# Nanobody mutants against an anti-sigma factor antagonist

The target was an anti-sigma factor antagonist from Thermotogota. Its binding site was a largely helical surface bordered by loops.

Target sequence: MNDLKIQSKTEEKRVIVYISGDIDAYHSPKLKEEMDTFVNGELSDIALDLSDVPYIDSAGLGTLVSILRETRNAKKALKLVGLRQNIKRIFEMTRLDKIFDVYDTLEESAVGNKRVGGSY

Starting nanobody (VHH): QVQLQESGGGLVQAGGSLRLSCAASGSIFNLIVMGWYRQAPGKQRELVAHSFPEWLTMYADSVKGRFTISRDNAKNTVYLQMNSLKPEDTAVYYCNAIDLGRGGRLSEYWGQGTQVTVSS

Structure prediction before any mutation:
Amino acid sequence: MNDLKIQSKTEEKRVIVYISGDIDAYHSPKLKEEMDTFVNGELSDIALDLSDVPYIDSAGLGTLVSILRETRNAKKALKLVGLRQNIKRIFEMTRLDKIFDVYDTLEESAVGNKRVGGSY
Amino acid sequence: QVQLQESGGGLVQAGGSLRLSCAASGSIFNLIVMGWYRQAPGKQRELVAHSFPEWLTMYADSVKGRFTISRDNAKNTVYLQMNSLKPEDTAVYYCNAIDLGRGGRLSEYWGQGTQVTVSS
């Protein structure tokens, strides 16, 4: 099960993008291309559910950083949800957890959604 | 398996500049992060700058606008250009590198440190 699969669901004020499979050098071009459509889409809050991603390599990390830059340039929020422990450890050791908005659950990311992307 | 060799430290008057270098050698697979930390007497080691994939950089707030990190990928070398130095920049500066190996194995490396002393 290494093939990358991407599905999305629109909620009231955000798009949730479900990723399964490996985010590596082979799959990163497809991930970037698909994410460009969401970055250029209507909603300004993007939750990327990574709970079914068992593996990320350095090319995959670079692609996530590139996507983050594009979402910030578009004045949008990107939230990472459900990192598995092996991947969470990579983020912690590289300090990428200080750059990305990381949440354990979609519910938690929805609270941040209202604070980041919505009026109050 | 990876060795980090720092150079460029020394004594400088406030307002001056230094350029630190750190060369990585050995069994390198994929250096996803190269960067600099510093530790002043009586303080914990703190991040100064990281160079991430896709040319993303991260700086501590205290050095933004004064320090610039850069990489020479052909030489596996990272540089820290330090301008407008202040006495509070006095510390031992450590090179840090993270190699993400085949199969996702994460390895973190540290240099021996180089002393930077900024006199008032």

The site comprised helical residues S58, L61, G62, V65, S66, R69, I90, M93, T94, L96, K98 and I99, with Y55, I56, D57 and R95 in loops. Nothing here was measured: every structure and outcome was computed. Numbering runs sequentially along each chain and follows no antibody scheme. Each mutant was made from, and compared with, the parent sequence, meaning the best design so far. Mutations were carried forward only where stated.

## 1. H50→Y/F52→N

In CDR2, binder H50 hydrogen-bonded to the backbone of target T94 and lay against R95, while binder F52 touched target L96 and I99. Predicted binding was essentially unchanged. The tyrosine kept the hydrogen bond, but the asparagine found no lasting partner. The pose shifted and brought binder W55 against target G62, V65 and L96, which may have compensated.

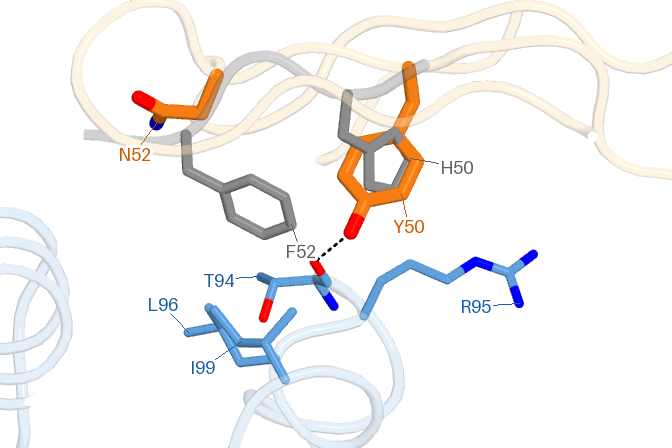
H50→Y/F52→N, with old side chains in gray, new ones in orange, and target T94, R95, L96 and I99 in blue. Throughout, dashed lines are the polar contacts of just the one model drawn; the discussion ignores those that don't recur across predictions.

## 2. S107→D

Binder S107, in CDR3, had no consistent contact with the target. The mutant ranked lower, and its complex could not be modelled with confidence. The contacts offered no explanation.

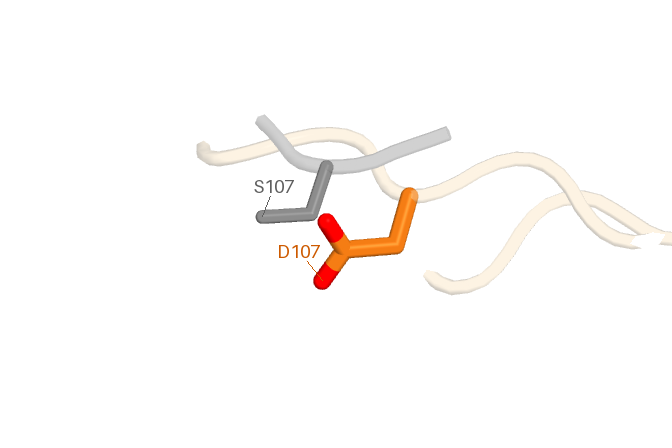
S107→D, with no target residue near enough to draw.

## 3. L56→P/I98→T

Binder L56 in CDR2 rested on target V65 and I99, and binder I98 in CDR3 on target T94. The pair was predicted to be harmful. No reliable pose emerged. Proline may have distorted CDR2, but neither mutation was tested alone.

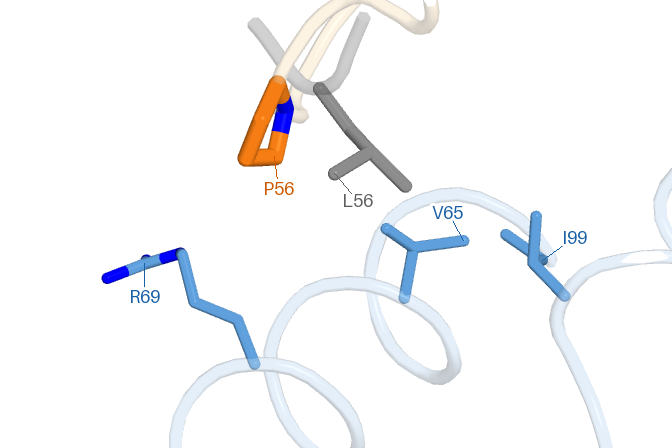
L56→P beside target V65, R69 and I99.

## 4. L100→I

Binder L100, in CDR3, lay against target D57 and S58. The swap was predicted to be harmless, and the parent sequence stayed. Isoleucine retained only the S58 contact, while binder I32 picked up target L61. An aliphatic side chain of the same size apparently served about as well.

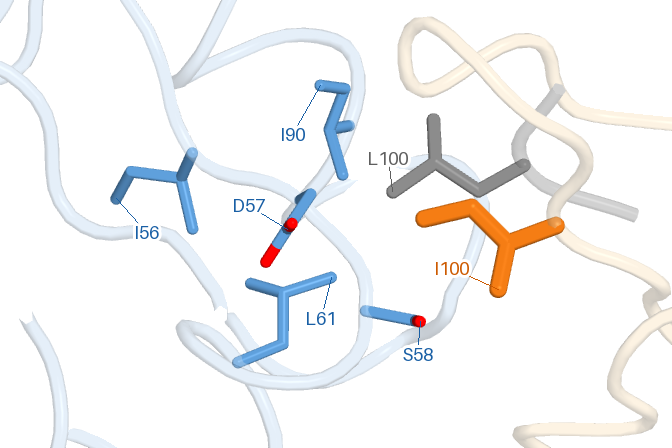
L100→I among target I56, D57, S58, L61 and I90.

## 5. I98→K

Binder I98, near the start of CDR3, touched target T94. Lysine brought a large predicted gain, and this mutant became the parent sequence. The new side chain lay against target M93. Binder L47 also met target R95, and binder W55 met target L61 and G62, although binder N30 and Y37 lost hydrogen bonds and binder L56 left target V65. A longer, flexible side chain with a hydrogen-bond donor at its tip may have suited this helix end better.

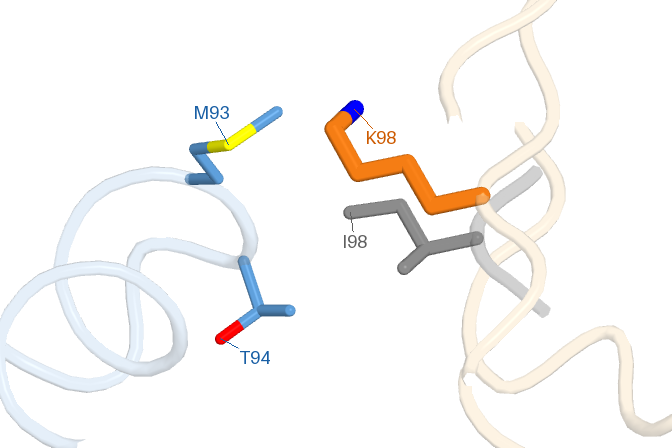
I98→K beside target M93 and T94.

## 6. I32→L

In CDR1, binder I32 sat against target S58. Predicted binding was sharply reduced, and the nanobody could not be placed confidently. Leucine differs from isoleucine only in its branching, so shape probably mattered here beyond hydrophobicity.

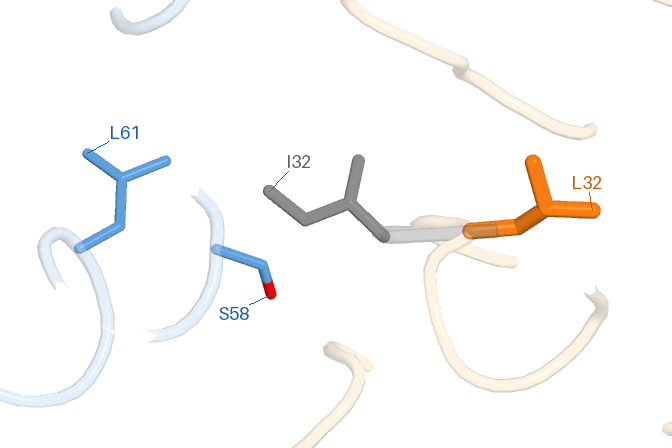
I32→L, overlaid on the parent's pose, with target S58 and L61.

## 7. W55→Q/G103→S

Binder W55 in CDR2 covered target L61, G62 and V65, and its backbone hydrogen-bonded to target R69. Binder G103 in CDR3 grazed target Y55. The result was a predicted loss. Glutamine only brushed R69, serine stayed marginal, and binder H50 lost its bond to target T94. Removing the broad indole surface was a plausible cause, though the serine could have contributed.

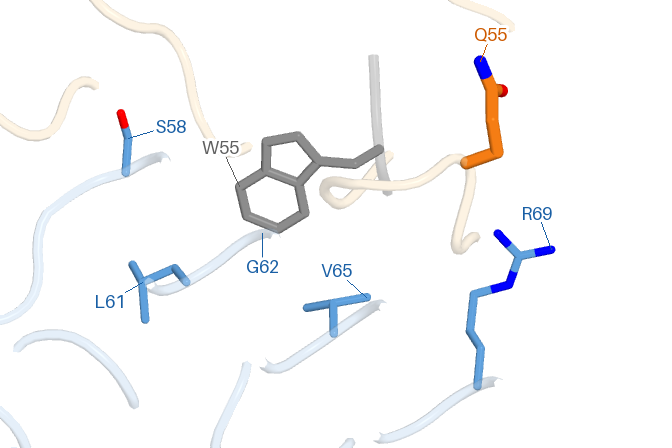
W55→Q with target S58, L61, G62, V65 and R69.

## 8. G104→Y

Binder G104, in CDR3, made only glancing contact with target Y55 and I90. This mutant ranked lower. Yet the tyrosine reached target Y55, I56, N86, I87 and I90 and hydrogen-bonded to the I56 backbone, while binder L100 left target D57. The loop may have needed the backbone freedom of glycine more than the extra contacts.

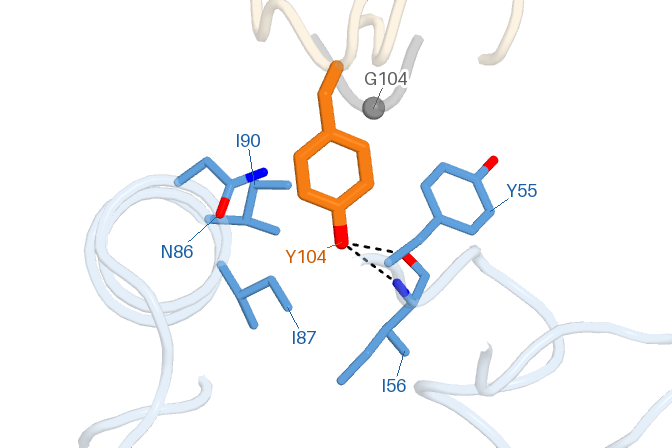
G104→Y among target Y55, I56, N86, I87 and I90.

## 9. L106→Y

Binder L106, in CDR3, leaned on target M93. The modelled interface deteriorated severely. Tyrosine still touched M93, but binder F52 lost target T94, and binder W55 exchanged target L61 and G62 for side-chain contact with R69. The larger, more polar ring perhaps disturbed how the other loops settled.

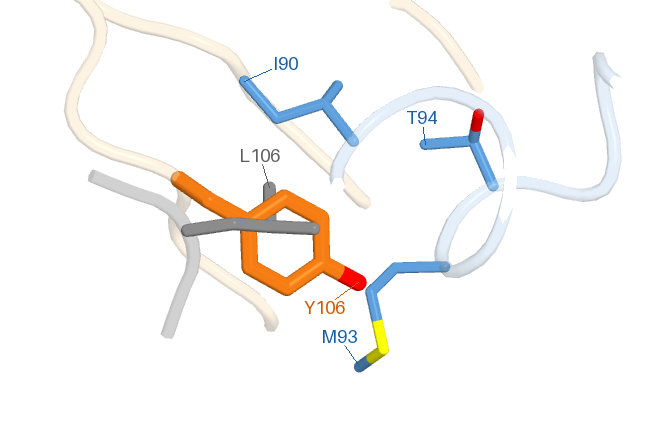
L106→Y beside target I90, M93 and T94.

## 10. D99→K

Binder D99, in CDR3, had no stable partner on the target. Reversing its charge was predicted to be harmful. Lysine found no partner either, and binder W55 lost its contacts with target L61 and G62 and its hydrogen bond to R69. The effect was presumably indirect, perhaps through loop shape or local charge.

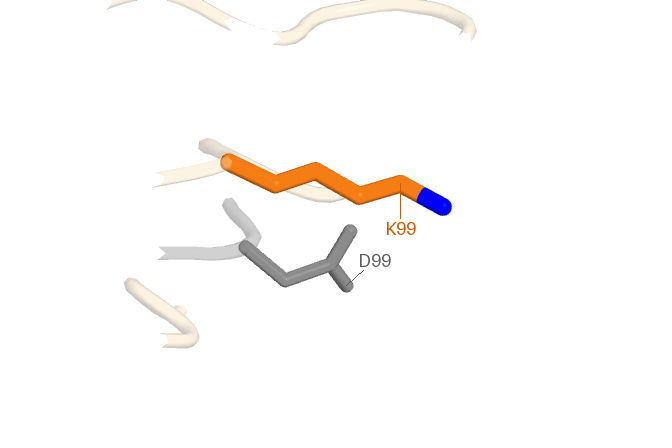
D99→K, with no target residue within drawing range.

## 11. L100→H

In this parent sequence, binder L100 touched target D57 and I90. Predicted binding was reduced. Histidine kept the same neighbours, so the contacts did not explain the loss. Since isoleucine had been tolerated, the position may have preferred an aliphatic group to a polar ring.

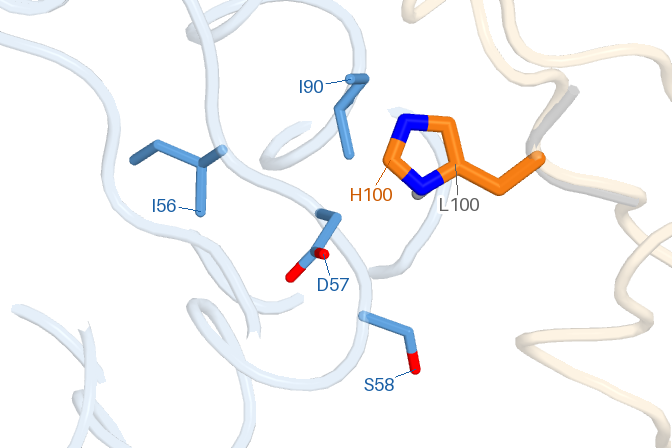
L100→H with target I56, D57, S58 and I90.

## 12. I32→Q

Glutamine replaced binder I32, the CDR1 residue resting on target S58. The mutant ranked far lower. The S58 contact survived, leaving no obvious cause, but together with the leucine result this suggested a need for isoleucine's particular nonpolar shape.

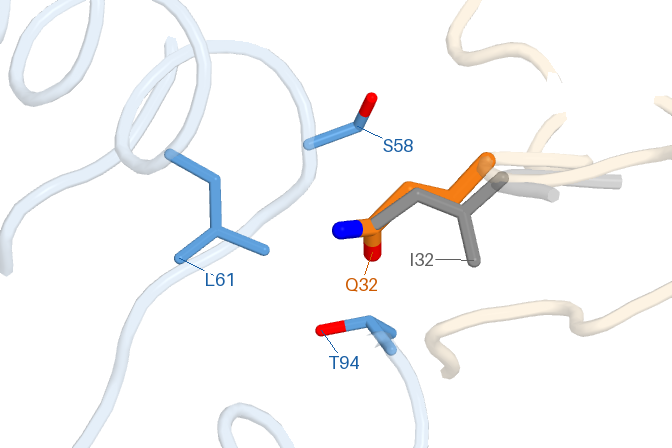
I32→Q near target S58, L61 and T94.

## 13. L56→E

Binder L56, in CDR2, now touched Y120 at the target's C-terminus. A large predicted loss followed the mutation, and the model gave no dependable pose. A carboxylate may have been costly so near the hydrophobic patch of target V65, L96 and I99.

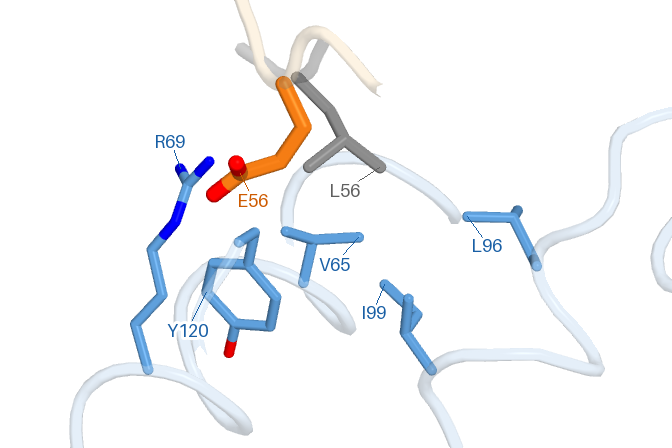
L56→E, overlaid on the parent's pose, with target V65, R69, L96, I99 and Y120.

## 14. F29→S/I32→V

Within CDR1, binder F29 made no persistent target contact, while binder I32 met target S58. Together the mutations were predicted to be very harmful. Serine stayed out of contact and valine merely skimmed target L61 and T94, although binder N30 regained its hydrogen bond to target S58. Valine may have been too short, or F29 may have supported the loop from within.

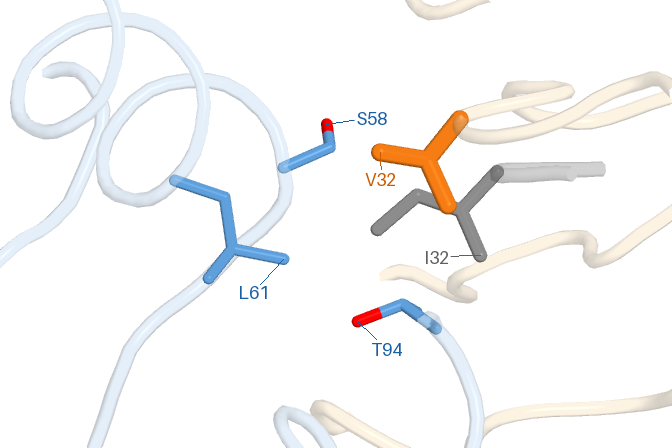
I32→V near target S58, L61 and T94.

## 15. K98→E

Binder K98 lay against target M93. With glutamate, predicted binding was greatly reduced, and no trustworthy arrangement of the complex was found. Backbone carbonyls at the end of a helix carry partial negative charge, so those around target M93 could have disfavored an acid while accepting lysine.

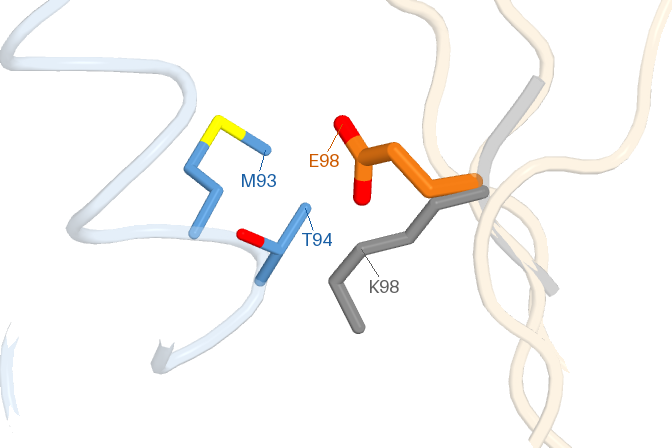
K98→E, overlaid on the parent's pose, with target M93 and T94.

## 16. E108→Y

Binder E108, late in CDR3, also touched target M93. The modelled interface deteriorated markedly. Tyrosine kept that contact, but the nanobody shifted: binder H50 lost its bond to target T94, and binder W55 left target L61 and G62. As at binder position 106, an aromatic ring beside M93 seemed hard to accommodate.

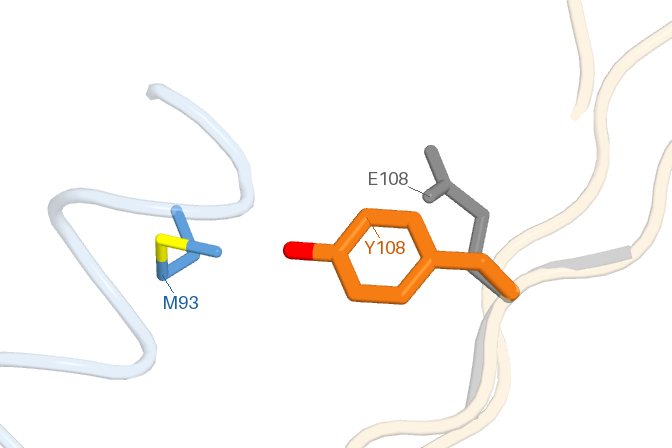
E108→Y beside target M93, with the parent overlaid on the mutant's pose.

## 17. I32→T/M58→I

Binder I32 contacted target S58, and binder M58 in CDR2 lay across target R95 and I99. This combination ranked far lower. The new isoleucine kept methionine's partners, but threonine made no lasting contact, and binder V33 lost target T94. Earlier mutants made position 32 the likelier cause, without clearing M58→I.

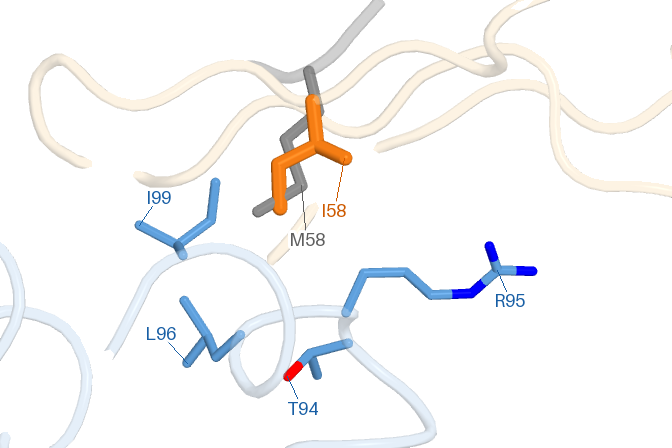
M58→I with target T94, R95, L96 and I99.

## 18. K98→Q

Glutamine replaced binder K98, which had rested on target M93. Predicted binding was improved, and the mutant became the parent sequence. Glutamine preserved the contact and added a hydrogen bond to the M93 backbone. Its neutral amide probably satisfied the carbonyl there without the cost of partly burying a charge.

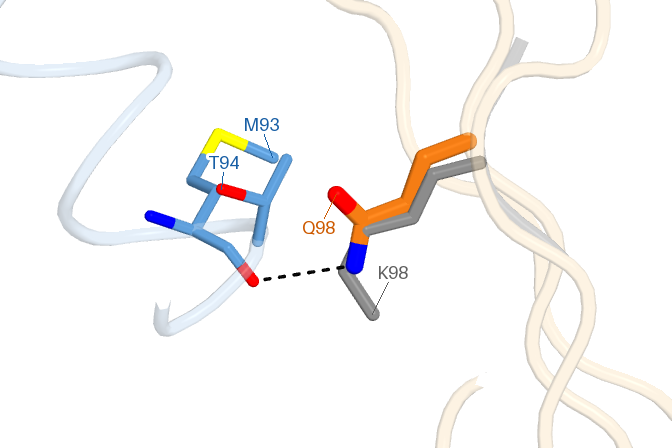
K98→Q beside target M93 and T94.

## 19. N30→G/F52→Y

Binder N30 in CDR1 scarcely reached target S58, while binder F52 in CDR2 sat on target T94 and L96. The pair was predicted to be helpful, and both mutations were kept. Glycine remained peripheral, whereas tyrosine held the old contacts, added target I99 and hydrogen-bonded to the T94 backbone. Binder E54 settled on target G62 and V65 as binder W55 withdrew from target L61 and G62. The new hydroxyl was a plausible source of the gain, but its effect was not separated from that of the glycine.

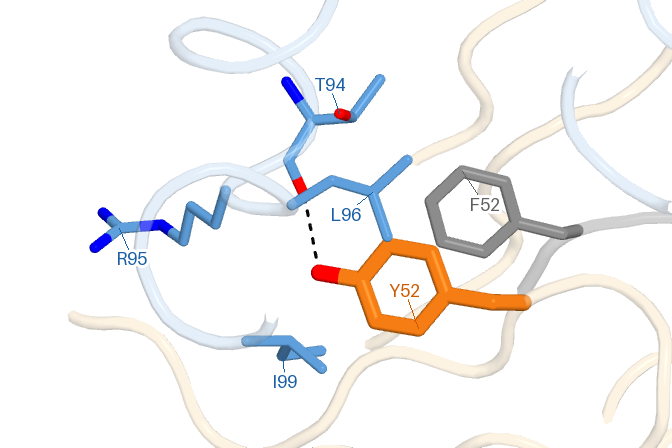
F52→Y with target T94, R95, L96 and I99.

## The resulting design and the target's preferences

Mutant 19 was the best design overall. It carried N30→G/F52→Y/I98→Q relative to the start, ranked far higher than that sequence, and had a confidently predicted interface.

Final sequence: QVQLQESGGGLVQAGGSLRLSCAASGSIFGLIVMGWYRQAPGKQRELVAHSYPEWLTMYADSVKGRFTISRDNAKNTVYLQMNSLKPEDTAVYYCNAQDLGRGGRLSEYWGQGTQVTVSS

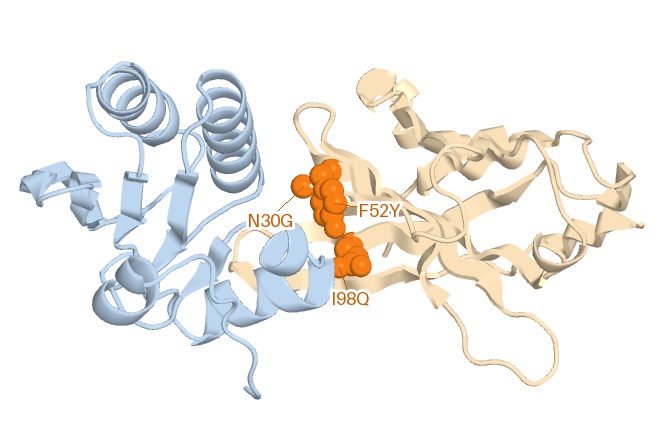
The whole final complex, with the target in pale blue, the binder in pale orange, and side chains that differ from the start as orange spheres.

The predictions favored a binder that offered hydrogen bonds to the backbone of target M93 and T94 and surrounded them with nonpolar packing. Binder Q98, H50 and Y52 supplied those bonds. Position 98 gave the clearest evidence: a long side chain with a donor was preferred, with glutamine ahead of lysine, and isoleucine and glutamate far behind. Support for Y52 came only alongside G30.

Around this core, the models favored isoleucine at binder position 32, against target S58, L61 and T94. They also favored an aliphatic residue at binder 100, near target D57 and I90, and leucine at binder 106, against target I90, M93 and T94. Binder L56 and M58 covered target I99, binder Y37 and L47 engaged target R95 from the framework, and binder E54 formed a salt bridge with target R69, though Y37, L47 and E54 were never mutated.

The predictions argued against replacing binder I32, against acids at binder 56, 98 or 107, against lysine at binder 99, and against tyrosine at binder 104, 106 or 108. Extra contacts alone did not raise predicted binding, and even residues with no steady hold on the target could not be changed freely.